# Designing a minibinder against a Cro/C1-type helix-turn-helix protein

The target is a Cro/C1-type helix-turn-helix DNA-binding protein from Acetobacteroides.

Target sequence: MLTFNINRLLKIRGVEKPYAYMVASGFSSDFSARIIKNKTRRMDLNMVERLCELFRCTPNDLIEWEPSPEQAAVENHPLKPLERAKKVEGLTQLLNSVPLDKLEEIESLIKERYNTAR

Starting binder sequence: SNMRKAFEKHRKIQLKKAKKRMKKLAKDKSKKAQLKLRILKIAYNKMKNVKGDSDEDADDMEILMMLINM

Co-folded model of the target and the binder:
Amino acid sequence: MLTFNINRLLKIRGVEKPYAYMVASGFSSDFSARIIKNKTRRMDLNMVERLCELFRCTPNDLIEWEPSPEQAAVENHPLKPLERAKKVEGLTQLLNSVPLDKLEEIESLIKERYNTAR
Amino acid sequence: SNMRKAFEKHRKIQLKKAKKRMKKLAKDKSKKAQLKLRILKIAYNKMKNVKGDSDEDADDMEILMMLINM
């Protein structure tokens, strides 16, 4: 199921009081409470635009995918890139038990990400 | 504004945590710990030079936060 979830964006940016921050940013108290609790199922495009401006992101960053068991069995599901929570948890566990040769591969990838010149 | 100030404070906190982790890794002379130290140092140096709070800067923060716990 797709959900609107801004809690990842708030956490990464270091917002300690999500509700107060959203209200101070000009969102209604009802909307702010609902979006933080992941209870918002409908959102008009002007609200999507306002959230993207606030978080300096795109609409894809506002949406997460949580597959059903049947959907998870699909090898190349088109929504797979939006399955963020599972990626973060699995990566942390992997990094804690990574053997030496995989750490060398990770170093190469990070160097490429940050040192790609030219 | 308030998001940018929150992110700057958060960046300083995470850089401090990363530096503490790097000091701990530096004491472990194993090849694995020294490789982890090199990886973490790259992400630390990138975040040290961040001046904005763009989505790309937030992605770099997420990477740093994951690597601190490595």
């Amino acid at each position: 199921m797709l959900t609107f979830n801004i809690n990842r964006l708030l956490k990464i940016r270091g917002v300690e009081k999500p509700y107060a921050y959203m209200v101070a940013s000009g969102f209604s108290s009802d909307f702010s409470a609902r979006i933080i609790k992941n209870k918002t199922r409908r959102m008009d495009l002007n609200m999507v635009e306002r959230l993207c401006e606030l978080f300096r992101c795109t609409p894809n960053d506002l949406i997460e995918w949580e597959p059903s068991p049947e959907q998870a069995a699909v090898e190349n599901h088109p929504l797979k890139p939006l399955e963020r929570a599972k990626k973060v948890e699995g990566l942390t566990q992997l990094l804690n038990s990574v053997p030496l040769d995989k750490l060398e591969e990770i170093e190469s990838l990070i160097k490429e990400r940050y040192n790609t010149a030219r | 504004s308030n998001m940018r100030k929150a992110f700057e404070k958060h960046r300083k906190i995470q850089l401090k945590k990363a530096k503490k982790r790097m000091k701990k890794l530096a004491k472990d002379k194993s090849k694995k710990a020294q490789l982890k130290l090199r990886i973490l140092k790259i992400a630390y140096n990138k975040m040290k030079n961040v001046k904005g709070d763009s989505d790309e800067d937030a992605d770099d923060m997420e990477i740093l936060m994951m690597l601190i716990n490595m």

Nothing here is measured: all structures and effects on binding are computed predictions.

## 1. A43→Y

A43→Y, in the binder's second helix, is predicted to impair binding. The alanine only grazes target Y114, and with tyrosine the binder cannot be placed reliably. There may be too little room for a ring, so the starting design stays.

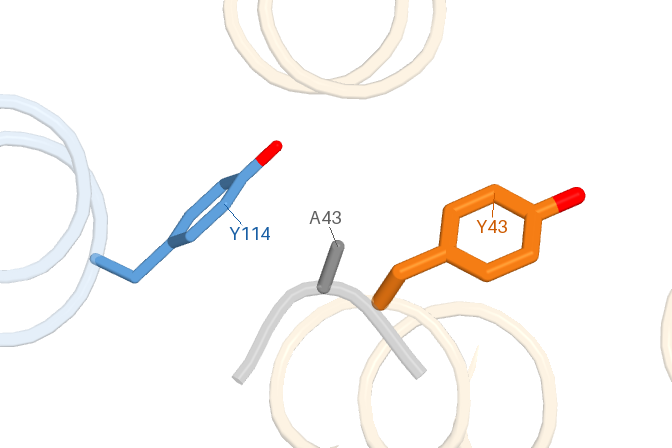
A43→Y beside target Y114, with the mutant laid onto the earlier pose, the old side chain gray, the new one orange and the target blue. In every panel, a dashed line is a polar contact in that particular model; the text counts only contacts that most of the models share.

## 2. L35→V + D57→F + A58→Y + L64→I

Together these changes bring a large predicted gain. In helix 3, binder A58 hardly reaches target I12 and R13, whereas Y58 lies against L9, I12, R13, F55, C57 and D61, hydrogen-bonding to R13 and the F55 backbone. Binder positions 57 and 64 previously lack steady partners; now F57 meets target R13 and I64 meets target Y114. In helix 2, V35 keeps the leucine's contacts with target L103, E104 and E107.

Tyrosine plausibly suits this mixed nonpolar and polar patch, but no change is tested alone. All four carry forward in the best design so far.

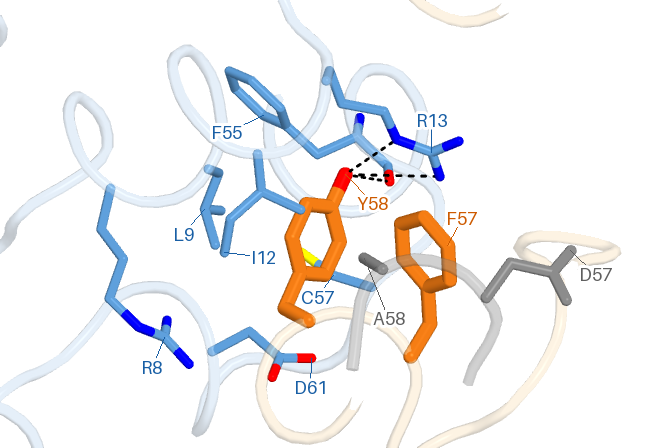
A58→Y + D57→F among target R8, L9, I12, R13, F55, C57 and D61.

## 3. R38→Q

Predicted affinity decreases sharply with R38→Q. The arginine, in helix 2, forms a salt bridge with target E107, despite the like charge of target K111 nearby. The mutant has no dependable placement, which suggests that the charge pair matters more than any repulsion. R38 stays.

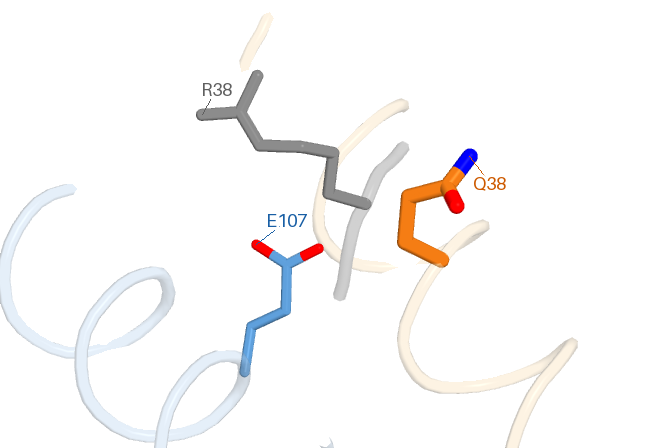
R38→Q beside target E107.

## 4. D60→F

D60→F, in helix 3, is predicted to be strongly deleterious. The aspartate makes a salt bridge with target R113 and a hydrogen bond to Y114. Phenylalanine rests against both and reaches target I110, but supplies neither polar interaction. The added nonpolar contact apparently cannot compensate, and D60 is retained.

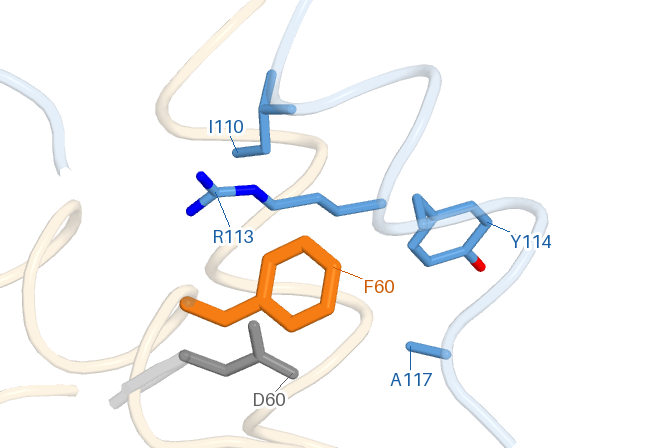
D60→F near target I110, R113, Y114 and A117, with the old binder laid onto the new pose.

## 5. I63→M

The I63→M mutant gives a predicted loss and is set aside. In helix 3, isoleucine touches target Y114, while methionine also reaches R113. The binder shifts, however, and its M3 leaves target R13 and Y21 for S25 and F27. The compact, branched side chain may hold the original seating better.

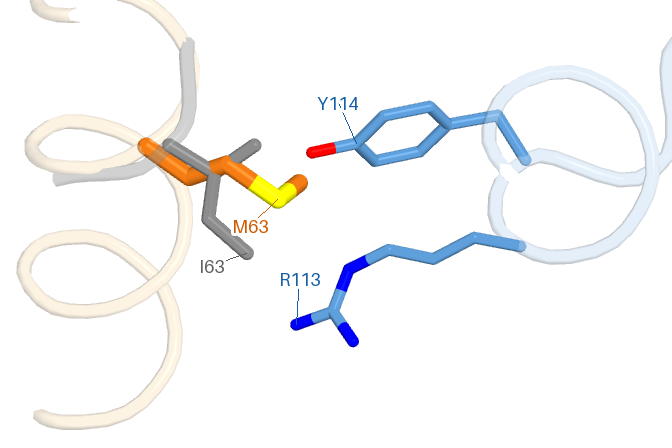
I63→M beside target R113 and Y114, with the old binder laid onto the new pose.

## 6. K31→G + K32→H + I39→K + D60→E

This combination is predicted to impair binding severely and is dropped. In helix 2, K31 contacts target L100, K32 hydrogen-bonds to the target's V98 backbone, and I39 lies against target E107 and I110. Binder D60 pairs with target R113. Glycine could loosen the helix, and lysine brings charge toward nonpolar I110, but the mutant complex is too uncertain to identify a cause.

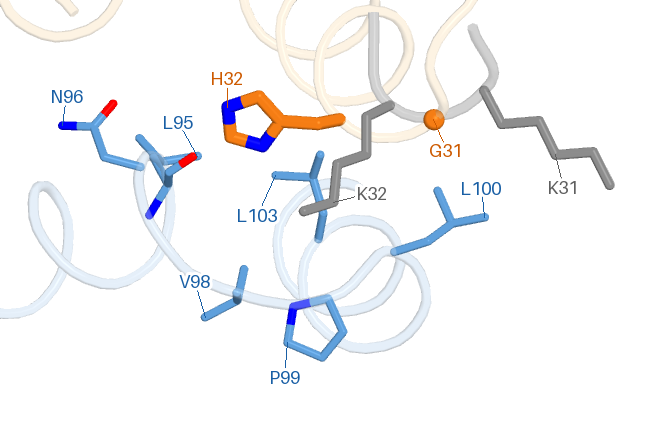
K32→H + K31→G near target V98, P99, L100 and L103, with the mutant laid onto the earlier pose.

## 7. K32→R

K32→R is predicted to improve binding. Lysine hydrogen-bonds to the backbone of target V98, in a loop between helices. Arginine keeps that bond and the contact with target L103, and also bonds to the L95 backbone. Its broad guanidinium group can span neighboring carbonyls, which probably outweighs the lost contacts with target P99 and L100. This becomes the best design so far.

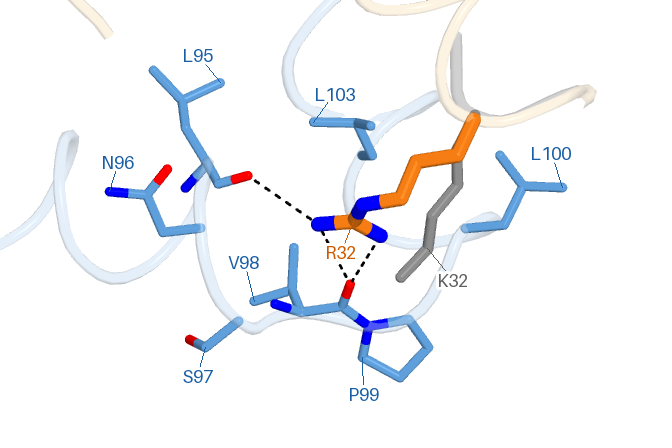
K32→R beside target L95, V98, P99, L100 and L103.

## 8. I42→Y + K46→Q + E56→A + I64→E

A large predicted loss follows these changes, and none is kept. Binder Y42 adds target Y114 to its existing partners, I110 and K111. Binder Q46 and E64 still touch Y114, the latter now with a hydrogen bond. Meanwhile, loop residue A56 loses the salt bridge to target R113, and the binder shifts. Crowding around Y114 is one possible explanation.

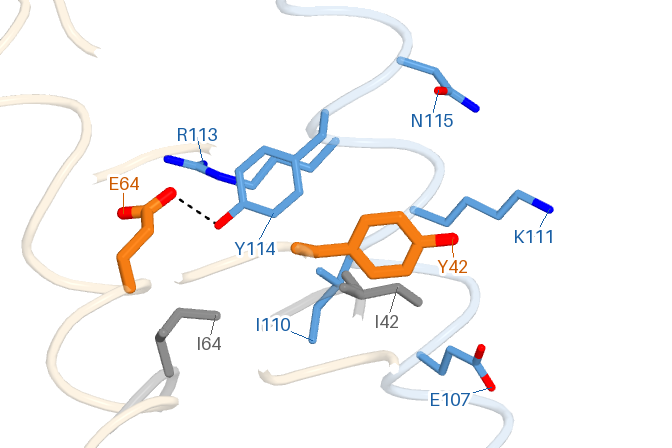
I42→Y + I64→E near target I110, K111, R113 and Y114.

## 9. R38→H + K46→L + D60→K + E62→P

Predicted affinity decreases steeply, so this mutant is discarded. It replaces the binder's salt-bridge partners for target E107, R113 and R8, along with the lysine beside target Y114, and yields no trustworthy complex. The lost charge pairs are likely contributors, and proline may also distort helix 3.

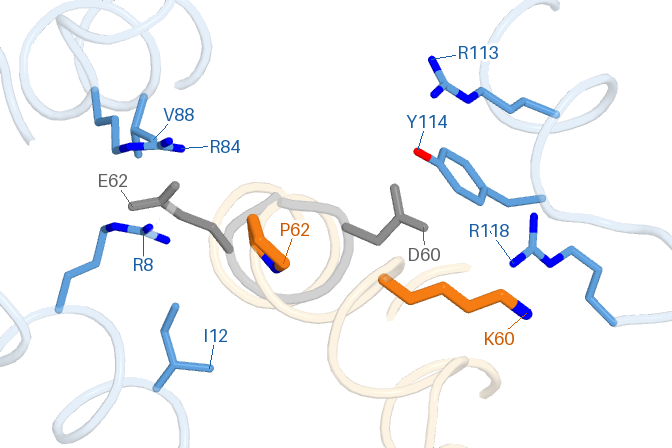
E62→P + D60→K near target R8, V88, R113 and Y114.

## 10. M70→D

M70→D, at the binder's C-terminus, is predicted to be highly deleterious. Methionine lies against target L95, whereas aspartate merely brushes T92, and the whole binder moves. A short, charged side chain seems a poor partner for this nonpolar spot, even at a chain end. M70 remains.

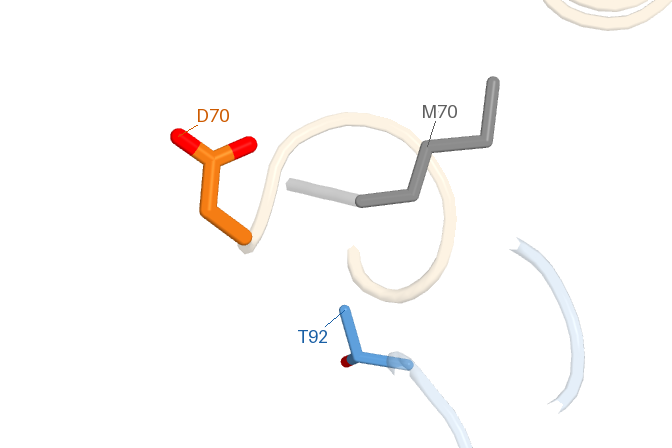
M70→D near target T92, with the old binder laid onto the new pose.

## 11. I42→T

With I42→T, in helix 2, predicted affinity decreases. Isoleucine spans target I110 and K111; threonine holds only I110, and the binder settles differently. The smaller, more polar side chain probably covers this stretch of target helix less well, so I42 stays.

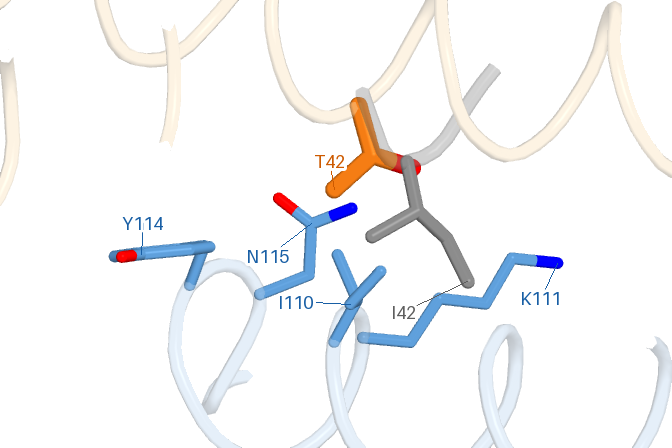
I42→T near target I110, K111, Y114 and N115.

## 12. H10→N

H10→N, in helix 1, is predicted to be neutral. Histidine contacts target R13 and G14, while asparagine keeps G14 and exchanges R13 for a hydrogen bond to the I12 backbone. The trade appears roughly even, and the best design so far keeps H10.

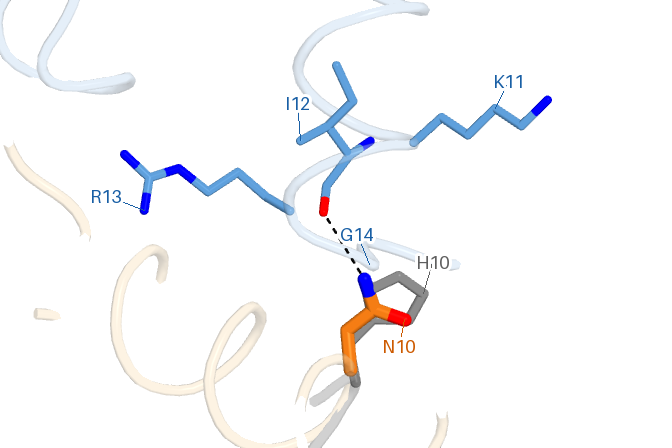
H10→N beside target K11, I12, R13 and G14.

## 13. N2→Q + F57→H + D60→K + M65→R

These changes are predicted to impair binding greatly and are not adopted. Binder Q2 loses target Y21, H57 loses target I12 and R13, and K60 gives up the polar bonds to target R113 and Y114. Binder R65 still touches target I12 but brings positive charge near R8. Both lost packing and mismatched charge could contribute.

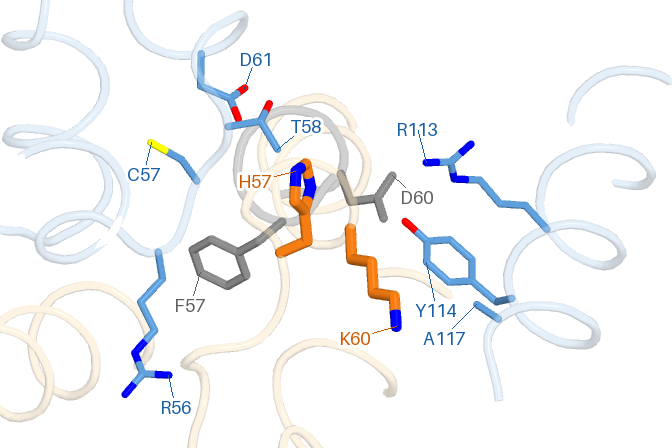
D60→K + F57→H near target R56, C57, D61, R113 and Y114.

## 14. V35→S + K46→L + D53→W + E62→N

The result is a large predicted loss, leaving the best design so far unchanged. Binder S35 hydrogen-bonds to target E107 but loses E104, and L46 maintains contact with target Y114. Binder W53 and N62 forfeit salt bridges to target R56 and R8, respectively, and the binder shifts. Those bridges may matter, though neither is tested separately.

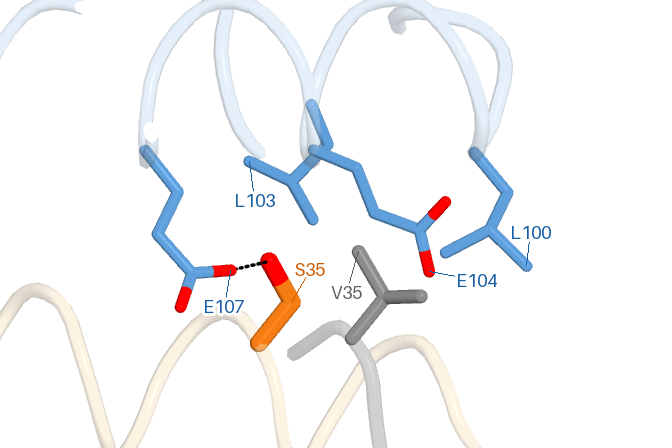
V35→S among target L100, L103, E104 and E107.

## 15. K46→Y

K46→Y, in helix 2, is predicted to be beneficial and carries forward. Both side chains lie against target Y114, so the contacts alone do not explain the difference; an aromatic ring may simply fit there better than a flexible lysine. Elsewhere, binder M66 regains target V88, while binder E56 loses its salt bridge to target R113.

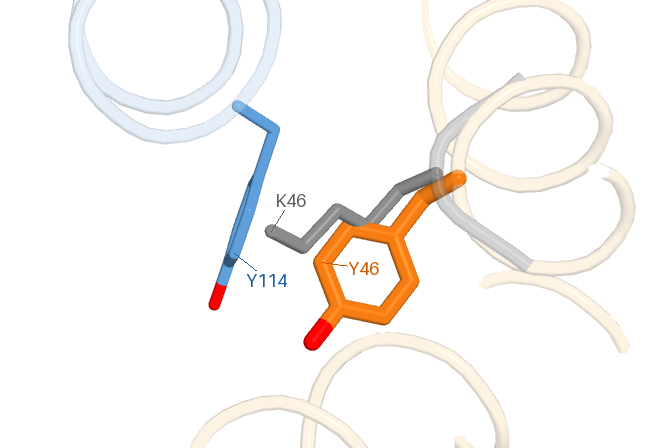
K46→Y beside target Y114.

## 16. R38→Q + F57→L + D60→E + I63→Y

Predicted affinity decreases greatly, and the mutant is rejected. Binder Q38 touches target E107 without a salt bridge, L57 loses target I12 and R13, and Y63 only skims target Y114 as the binder moves. Binder E60 preserves the aspartate's interactions. R38→Q is a likely contributor, given its large predicted loss alone.

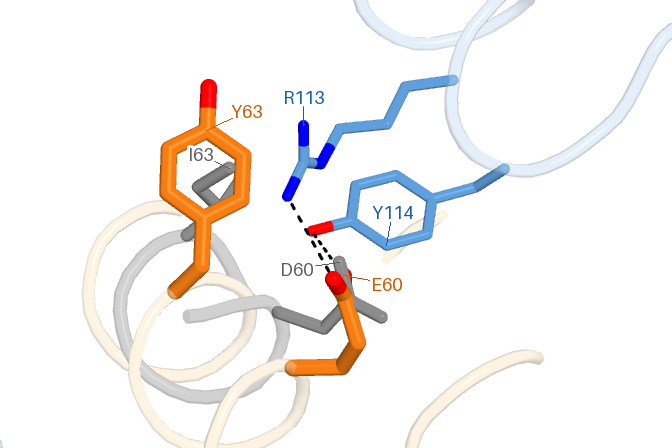
D60→E + I63→Y beside target R113 and Y114, with the old binder laid onto the new pose.

## What this target wants from a binder

The best design overall is mutant 15, which carries K32→R + L35→V + K46→Y + D57→F + A58→Y + L64→I. It has a confidently modelled interface and a large predicted gain over the start.

Final binder sequence: SNMRKAFEKHRKIQLKKAKKRMKKLAKDKSKRAQVKLRILKIAYNYMKNVKGDSDEFYDDMEIIMMLINM

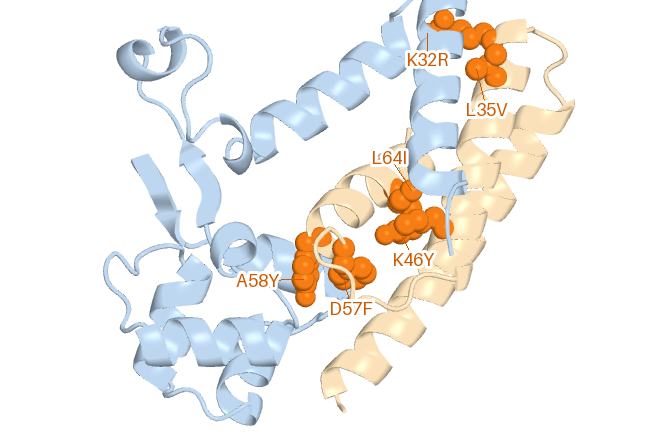
The final complex, with the target pale blue, the binder pale orange and side chains that differ from the start as orange spheres.

The predictions favor a binder that covers both the target's I12–R13 patch and its C-terminal helices. At the first site, they favor aromatic binder residues F57 and Y58, supported by M3 and F7, although the aromatic pair enters only as part of a combination. Binder position 10 accepts histidine or asparagine.

Along the C-terminal helices, they favor arginine at binder position 32 for the target's L95 and V98 backbone, arginine at 38 for E107, and aspartate at 60 for R113 and Y114. Packing is best served by binder I42 against target I110 and K111, binder Y46 and I63 against target Y114, and binder M70 against target L95.

They disfavor removing the charge at binder positions 38 or 60, placing an acid at 70 or a bulky ring at 43, and swapping the isoleucines at 42 and 63 for threonine and methionine. Extra local contact is no guarantee of a predicted gain, especially when the binder shifts and its M3 leaves target R13 and Y21.